# Nanobody changes against a Paenibacillus N-acetyltransferase

Target, an N-acetyltransferase from Paenibacillus: MYVCRPATRDDFPIVAAFPQSEDELFFMFPSADYPLRAEQLEANARDRLFPTVVTDDAGAVAGYANIYGYTEGSHCSLGNVIVSPDHRGRGAARFLIETMIAKARDELRVPRLVLTCHHPNTRGMLFYDKLGFKPFGLKKITNRRGDVIVGILFEMHLHERI

Starting nanobody, numbered sequentially along the chain: DVQLVESGGGLVQAGGSLGLSCAASGTIHYFNPMGWYRQAPGKQREMVATSLNARAAIYADSAKGRFTISRDNAKNTVYLQMNSLKPEDTAVYYCNYYTWVGRTGRKHYWGQGTQVTVSS

The predicted pose of the binder on its target:
Amino acid sequence: MYVCRPATRDDFPIVAAFPQSEDELFFMFPSADYPLRAEQLEANARDRLFPTVVTDDAGAVAGYANIYGYTEGSHCSLGNVIVSPDHRGRGAARFLIETMIAKARDELRVPRLVLTCHHPNTRGMLFYDKLGFKPFGLKKITNRRGDVIVGILFEMHLHERI
Amino acid sequence: DVQLVESGGGLVQAGGSLGLSCAASGTIHYFNPMGWYRQAPGKQREMVATSLNARAAIYADSAKGRFTISRDNAKNTVYLQMNSLKPEDTAVYYCNYYTWVGRTGRKHYWGQGTQVTVSS
């Protein structure tokens, strides 16, 4: 059983260990240096909305996400999504993202939640599709090696009102 | 445990300005929202402004353009600057800190409130 709560400072050293490669870090937090340090993540979180962790039955941190790009009455963006290697494929990501959807709908009261998924991240694209996000555009992104890749823009229309 | 202490309330004439301050103590996480609510006589408590982080805030329509929330995480303090005050702004103003568990569960902590009275 998974539960979400606000992130705390003590969570960042744990979350910083979740990316297992430079590519995973890039998909999660493109501007960070590999390996991810807790300080990088904490500094980033100070500028984000609703930094959130998902925890398992024992209280162990299993995943992290936040929101950025809030435009009142219009949309916001889901960011920095990562799940512990030990919890992948077990429902942690779904519970986490459903919580973030609720924060966008109920707290920020935006009609639309947006995200960017990098084209090499097939697992991420399939996950967001399964949750009901729909692709709506493309953008050009330069990775850390200088390669041009495609970011696929996904959206979810948030229909309930609070 | 969280304790919130408001200050800065008082009597002011319409068109005037007033600044509220709220010092928080106890187990405070700076990623949790803090803000201001108000309750006028015979009305329900309503959100006025909520600081989501040091740079981002949301405002009730009645507050936009006149009120500014700011937050000093080092001091665990949130401020509300109220300008162009109207008699309709007369209320007890409450500092708020909240957290959540799960998707929609919320726990709010409240101060004792500070009276703001705006005379014609």

Every structure and binding outcome here was computed, not measured.

## Mutant 1: W100F

In the starting design, the first parent, CDR3 residue Trp100 packed against the target's Arg5, Pro6, Phe50 and Lys103. Changing it to phenylalanine had a strongly negative predicted effect. Phe100 lost Arg5 and reached Glu107, so the smaller ring may have filled this broad site less well.

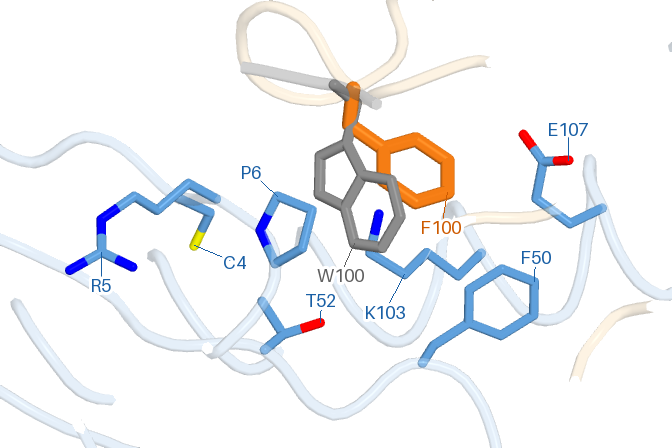
W100F near target Arg5, Pro6, Phe50 and Lys103, with the old side chain gray, the new one orange and target residues blue. The close-ups each come from a single predicted structure, whose polar contacts are dashed; the text counts only contacts that most of the models share.

## Mutant 2: F31Y

Phe31, in the binder's CDR1, lay against target Thr8, Phe12, Ala45 and Pro51. The calculation heavily disfavored tyrosine here. Tyr31 kept these neighbors except Thr8. Its added hydroxyl probably suited the largely nonpolar site poorly, since burying a polar group is costly without a hydrogen-bond partner.

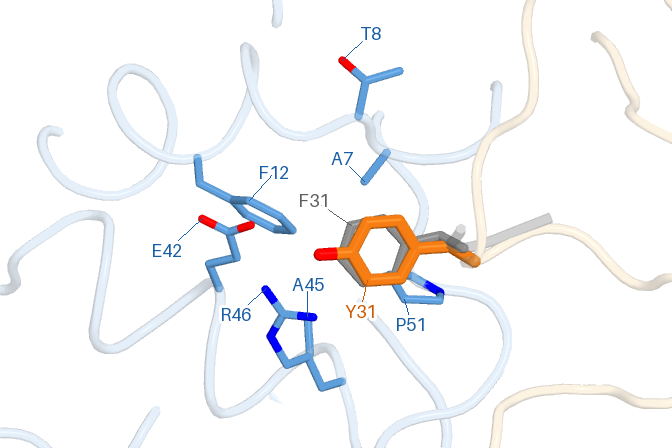
F31Y among target Thr8, Phe12, Ala45 and Pro51.

## Mutant 3: Y98K and V101E

In CDR3, Tyr98 hydrogen-bonded to target Glu107, while Val101 only grazed Val3 and Cys4. The double mutant was predicted to bind far more weakly. Lys98 found no stable partner, and Glu101 just brushed Cys4. Binder residues Leu52, Trp100 and Arg103 also lost some packing, suggesting a wider disturbance that cannot be assigned to either change.

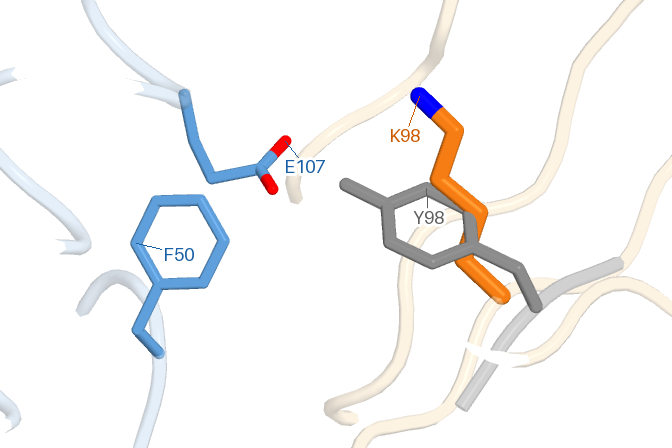
Y98K beside target Phe50 and Glu107.

## Mutant 4: F31W and R103Y

Alongside the change at Phe31, this mutant replaced CDR3's Arg103, which lay along Phe95, Glu98 and Thr99 of a target helix and formed a salt bridge with Glu98. The predicted effect was negative. Trp31 kept the old contacts and added Ala7, but Tyr103 merely skimmed Ala102, and binder Tyr30 lost its hydrogen bond to Glu42. Losing the helix contacts is a plausible cause, though neither change was tested alone.

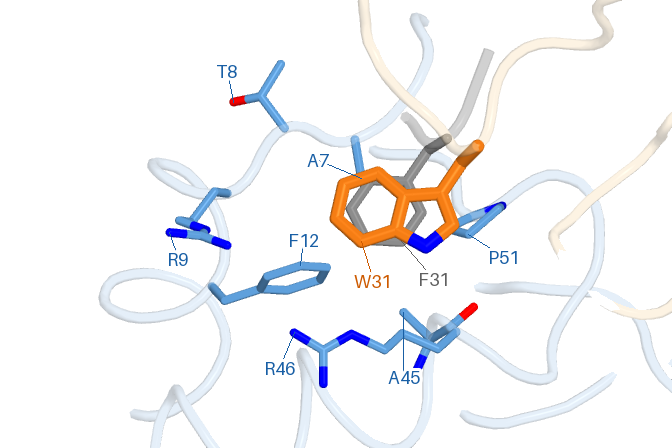
F31W with target Ala7, Thr8, Phe12, Ala45 and Pro51.

## Mutant 5: T99S

The binder's Thr99, in CDR3, made only glancing contact with target Pro6. Serine was predicted to be very damaging. It touched Pro6 just as lightly, so the contacts do not explain the result. Threonine's branched side chain may have helped hold the loop in shape.

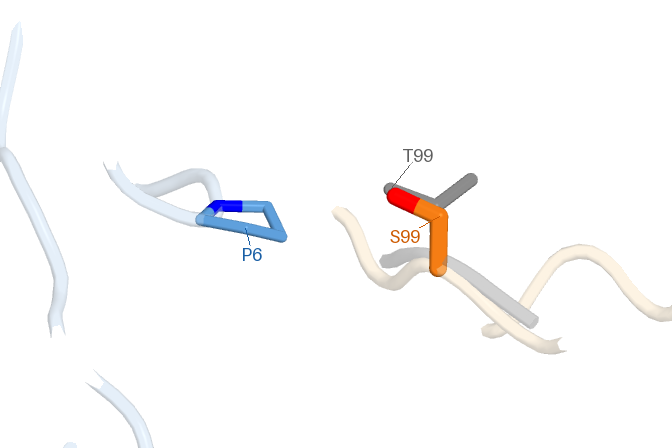
T99S next to target Pro6.

## Mutant 6: R106P

Arg106, in the binder's CDR3, formed a salt bridge with target Glu107. Proline was strongly disfavored by the calculation, and the mutant could not be placed on the target with confidence. Proline removes the charge and restricts the backbone, and either could have mattered.

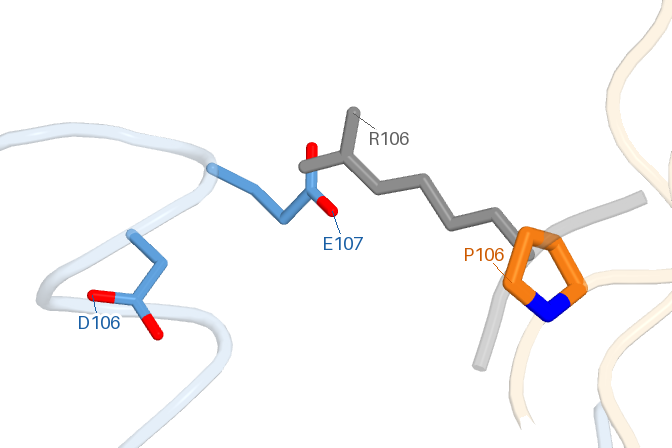
R106P near target Asp106 and Glu107.

## Mutant 7: H29N

His29 of CDR1 rested against target Thr8. With asparagine in its place, the nanobody was predicted to bind more tightly. Asn29 hydrogen-bonded to the backbone of Ala7 in the same target loop, and this directed polar contact was probably worth more than the histidine's packing. The mutant became the new parent.

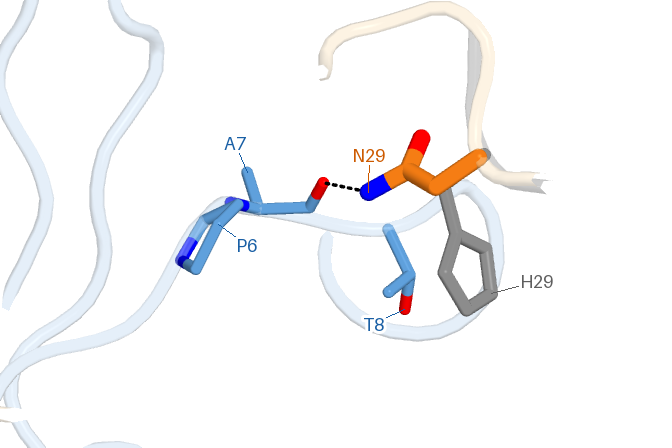
H29N beside target Pro6, Ala7 and Thr8.

## Mutant 8: N32D and Y98R

The parent's Asn32, in CDR1, packed on target Pro6, and its Tyr98 hydrogen-bonded to Glu107. Changing both had a large negative predicted effect. Asp32 still met Pro6 and Arg98 formed a salt bridge with Glu107, while binder Arg103 lost contact with target Thr99. Partly burying new charges may have cost more than the salt bridge returned.

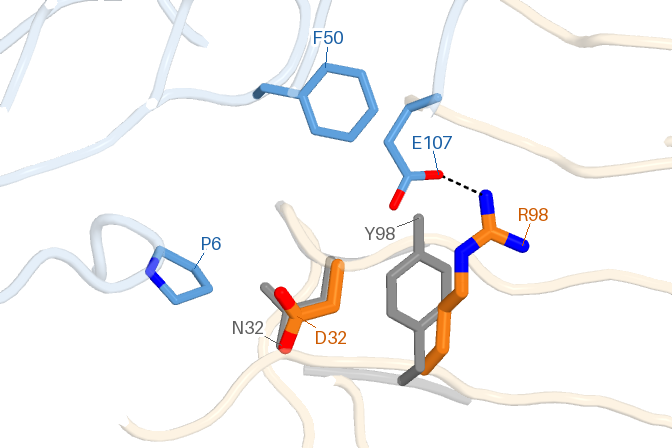
Y98R and N32D with target Pro6, Phe50 and Glu107.

## Mutant 9: W100F

This change was now made in the Asn29 parent, where Trp100 touched target Cys4, Arg5, Pro6, Thr52, Thr99 and Lys103. The calculation disfavored it, though less severely than before. Phe100 kept all but Thr99, again consistent with a smaller ring covering less surface. Binder Pro33 and Leu52 gained packing on Phe50 and Leu108, respectively, which apparently did not compensate.

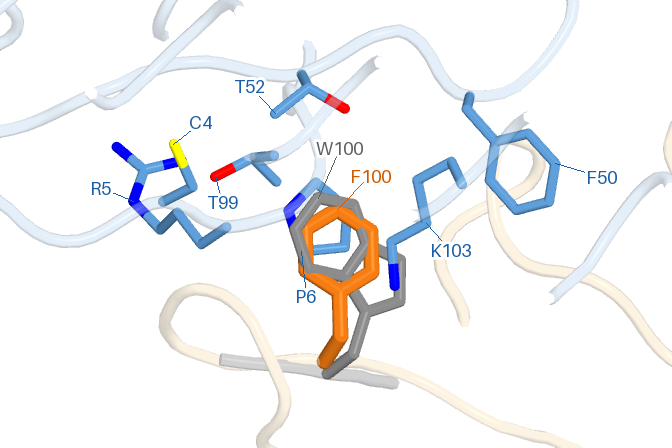
W100F among target Cys4, Arg5, Pro6, Thr52, Thr99 and Lys103.

## Mutant 10: F31S and R106F

In this parent, Phe31 sat against target Phe12, Ala45, Arg46 and Pro51, and Arg106 paired with Glu107. Replacing both was predicted to be highly damaging. No reliable bound arrangement emerged, perhaps because a hydrophobic anchor and a salt bridge had been removed together.

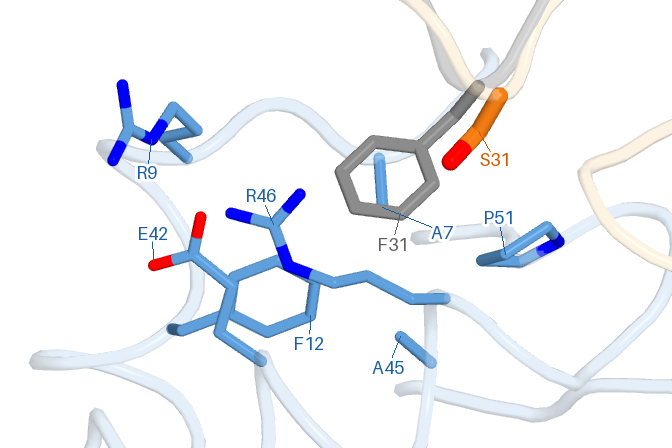
F31S, overlaid on the parent's pose, near target Phe12, Ala45, Arg46 and Pro51.

## Mutant 11: F31I and R103F

These changes replaced the Phe31 ring beside target Phe12 and the Arg103 charge opposite target Glu98. Much weaker binding was predicted. Ile31 reached only Ala7 and Pro51, while Phe103 preserved the helix packing without the salt bridge. Contacts also shifted around binder Tyr30, Tyr98 and Trp100. The result suggests that hydrophobicity alone was not enough at one or both positions.

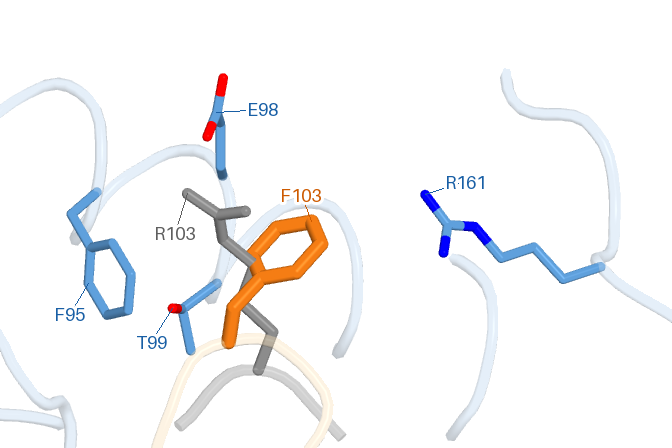
R103F against target Phe95, Glu98 and Thr99.

## Mutant 12: N29Q

The parent's Asn29 hydrogen-bonded to the backbone of target Ala7. Lengthening it to glutamine had a sharply negative predicted effect. Gln29 lost that bond and leaned on Thr8, as histidine had, while packing shifted at binder Leu52 and Trp100. The extra methylene probably put the amide out of position.

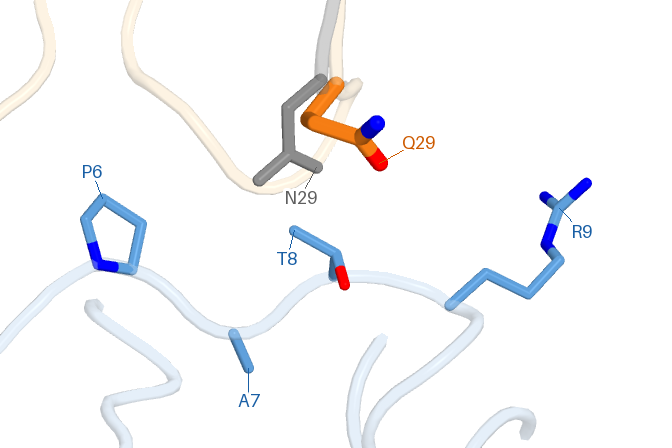
N29Q beside target Pro6, Ala7, Thr8 and Arg9.

## Mutant 13: I58T

Ile58, in CDR2, lightly touched target Tyr70, Glu107 and Leu108. Threonine was disfavored by the calculation. Thr58 grazed Tyr70 and Glu72, binder Leu52 moved from Phe50 to Tyr70 and Leu108, and binder Pro33 picked up Phe50. The larger, nonpolar isoleucine may have supported its neighbors' packing better.

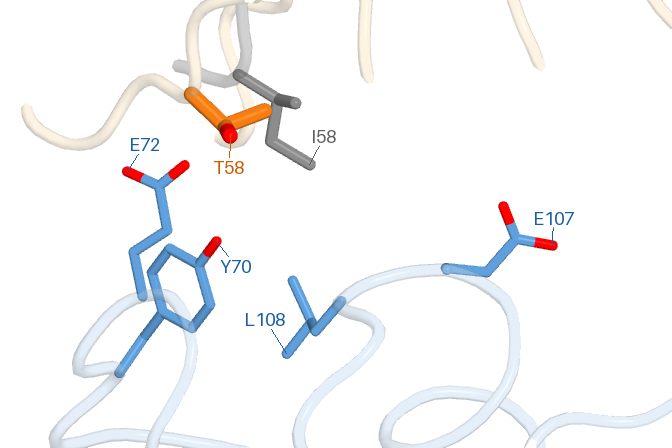
I58T near target Tyr70, Glu72, Glu107 and Leu108.

## Mutant 14: R55K and A56V

In CDR2, Arg55 formed a salt bridge with target Asp47, and Ala56 scarcely reached Leu49. The pair of changes was predicted to be advantageous. Lys55 kept the salt bridge, and Val56 packed against Leu49. Added hydrophobic contact is a reasonable explanation, but the lysine may also have contributed. Both changes joined Asn29 in the new parent.

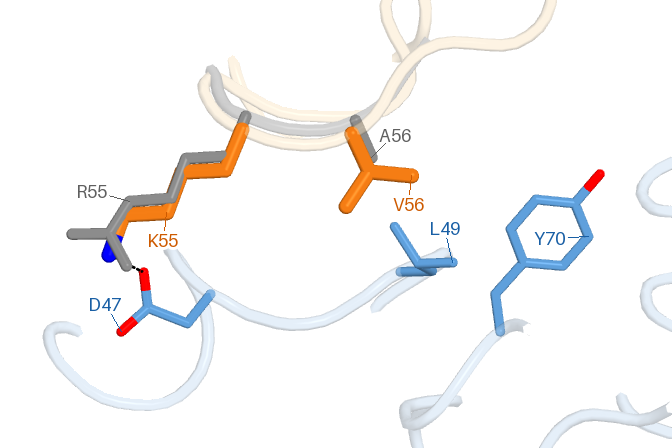
R55K and A56V with target Asp47, Leu49 and Tyr70.

## Mutant 15: N32T and R106T

Threonines replaced binder Asn32, which packed on target Pro6, and binder Arg106, which paired with Glu107. This mutant was predicted to bind more weakly. Thr32 only brushed Pro6, and Thr106 only brushed Lys103 and Glu107. Some packing was gained elsewhere, but binder Gly102 lost its backbone hydrogen bond to Cys4, and binder Arg103 left target Thr99. The missing salt bridge and hydrogen bond may have outweighed the gains.

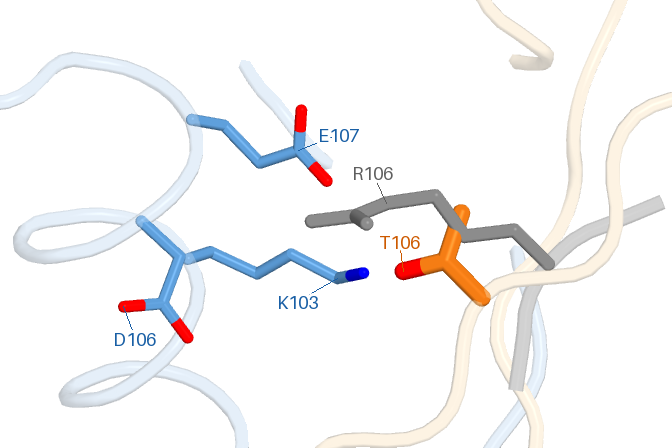
R106T near target Lys103, Asp106 and Glu107.

## Mutant 16: V101R

The binder's Val101 had little contact with Val3 and Cys4 on the nearby target strand. Arginine was predicted to be tolerated, scoring about level with the parent. Arg101 packed on Val3, perhaps too peripheral a contact to matter much. The parent was kept.

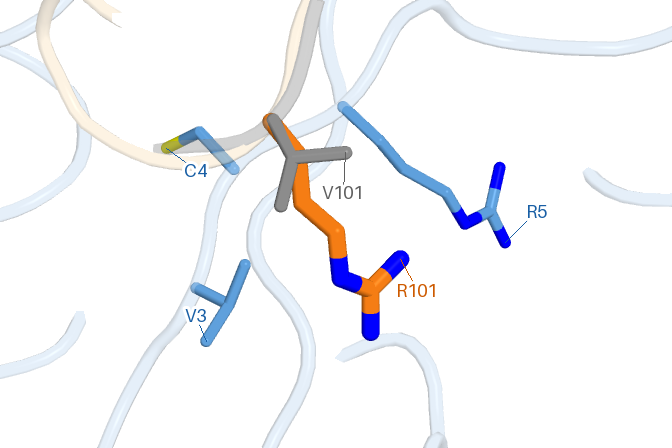
V101R beside target Val3, Cys4 and Arg5.

## Mutant 17: W100F and V101R

Here the change at Val101 was combined with replacement of Trp100, which packed on target Cys4, Arg5, Pro6, Thr52 and Lys103. The predicted effect was roughly neutral. Phe100 retained all those neighbors, and Arg101 again met Val3. The cost of phenylalanine therefore seemed to depend on context, though whether Arg101 or the altered CDR2 eased it was unresolved. Neither change was carried forward.

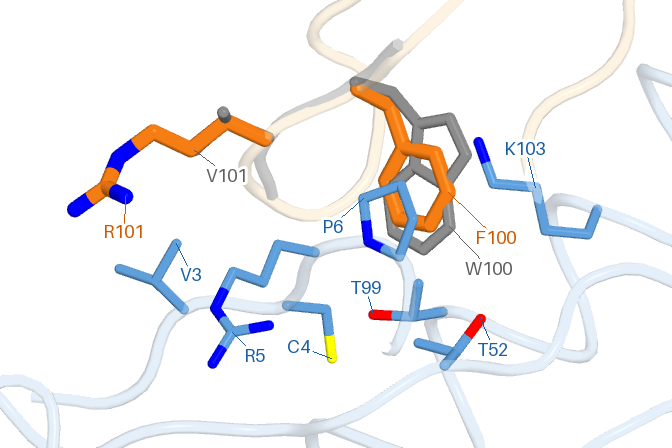
W100F and V101R with target Val3, Cys4, Arg5, Pro6, Thr52 and Lys103.

## What this target wants from a binder

The best design carried H29N, R55K and A56V. It had a confidently modelled interface and was predicted to bind far more tightly than the starting nanobody.

Final sequence: DVQLVESGGGLVQAGGSLGLSCAASGTINYFNPMGWYRQAPGKQREMVATSLNAKVAIYADSAKGRFTISRDNAKNTVYLQMNSLKPEDTAVYYCNYYTWVGRTGRKHYWGQGTQVTVSS

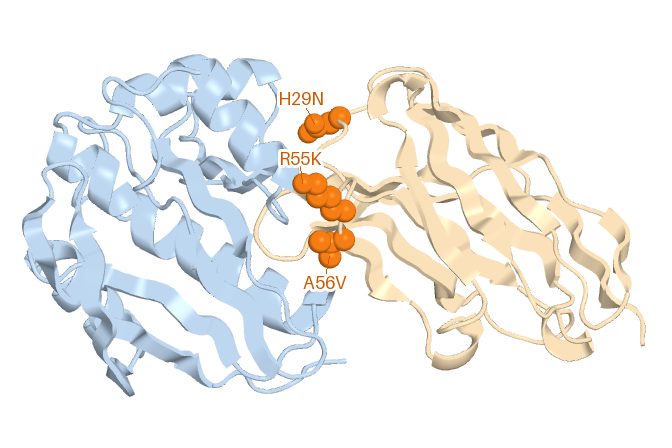
The whole final complex, with the target pale blue, the binder pale orange and side chains that differ from the start as orange spheres.

In CDR1, the predictions favor a short amide at position 29 for the target's Ala7 backbone, and phenylalanine at 31 against Phe12, Ala45, Arg46 and Pro51. In CDR2, they favor a positive charge at 55 facing Asp47, together with nonpolar side chains at 56 and 58 near Leu49 and Tyr70.

In CDR3, they favor threonine at 99 and a large aromatic at 100 over the target's Arg5 and Pro6, with tryptophan the safer choice. They also support keeping Tyr98 and Arg106 for target Glu107, and Arg103 for target Glu98, although much of that evidence came from paired changes. Position 101 accepted arginine.

The final model also used contacts whose binder residues were never varied: Tyr30 with target Glu42, Leu52 with Leu49 and Phe50, Asn53 with the Arg48 backbone, framework Lys64 with Glu72, and Gly102 with the Cys4 backbone.

The predictions argue against removing the charges that face the target's acidic residues, or adding charges at 32 and 98 together. They also warn against assuming that similar residues are interchangeable: tyrosine at 31, serine at 99 and glutamine at 29 each carried a large computed penalty.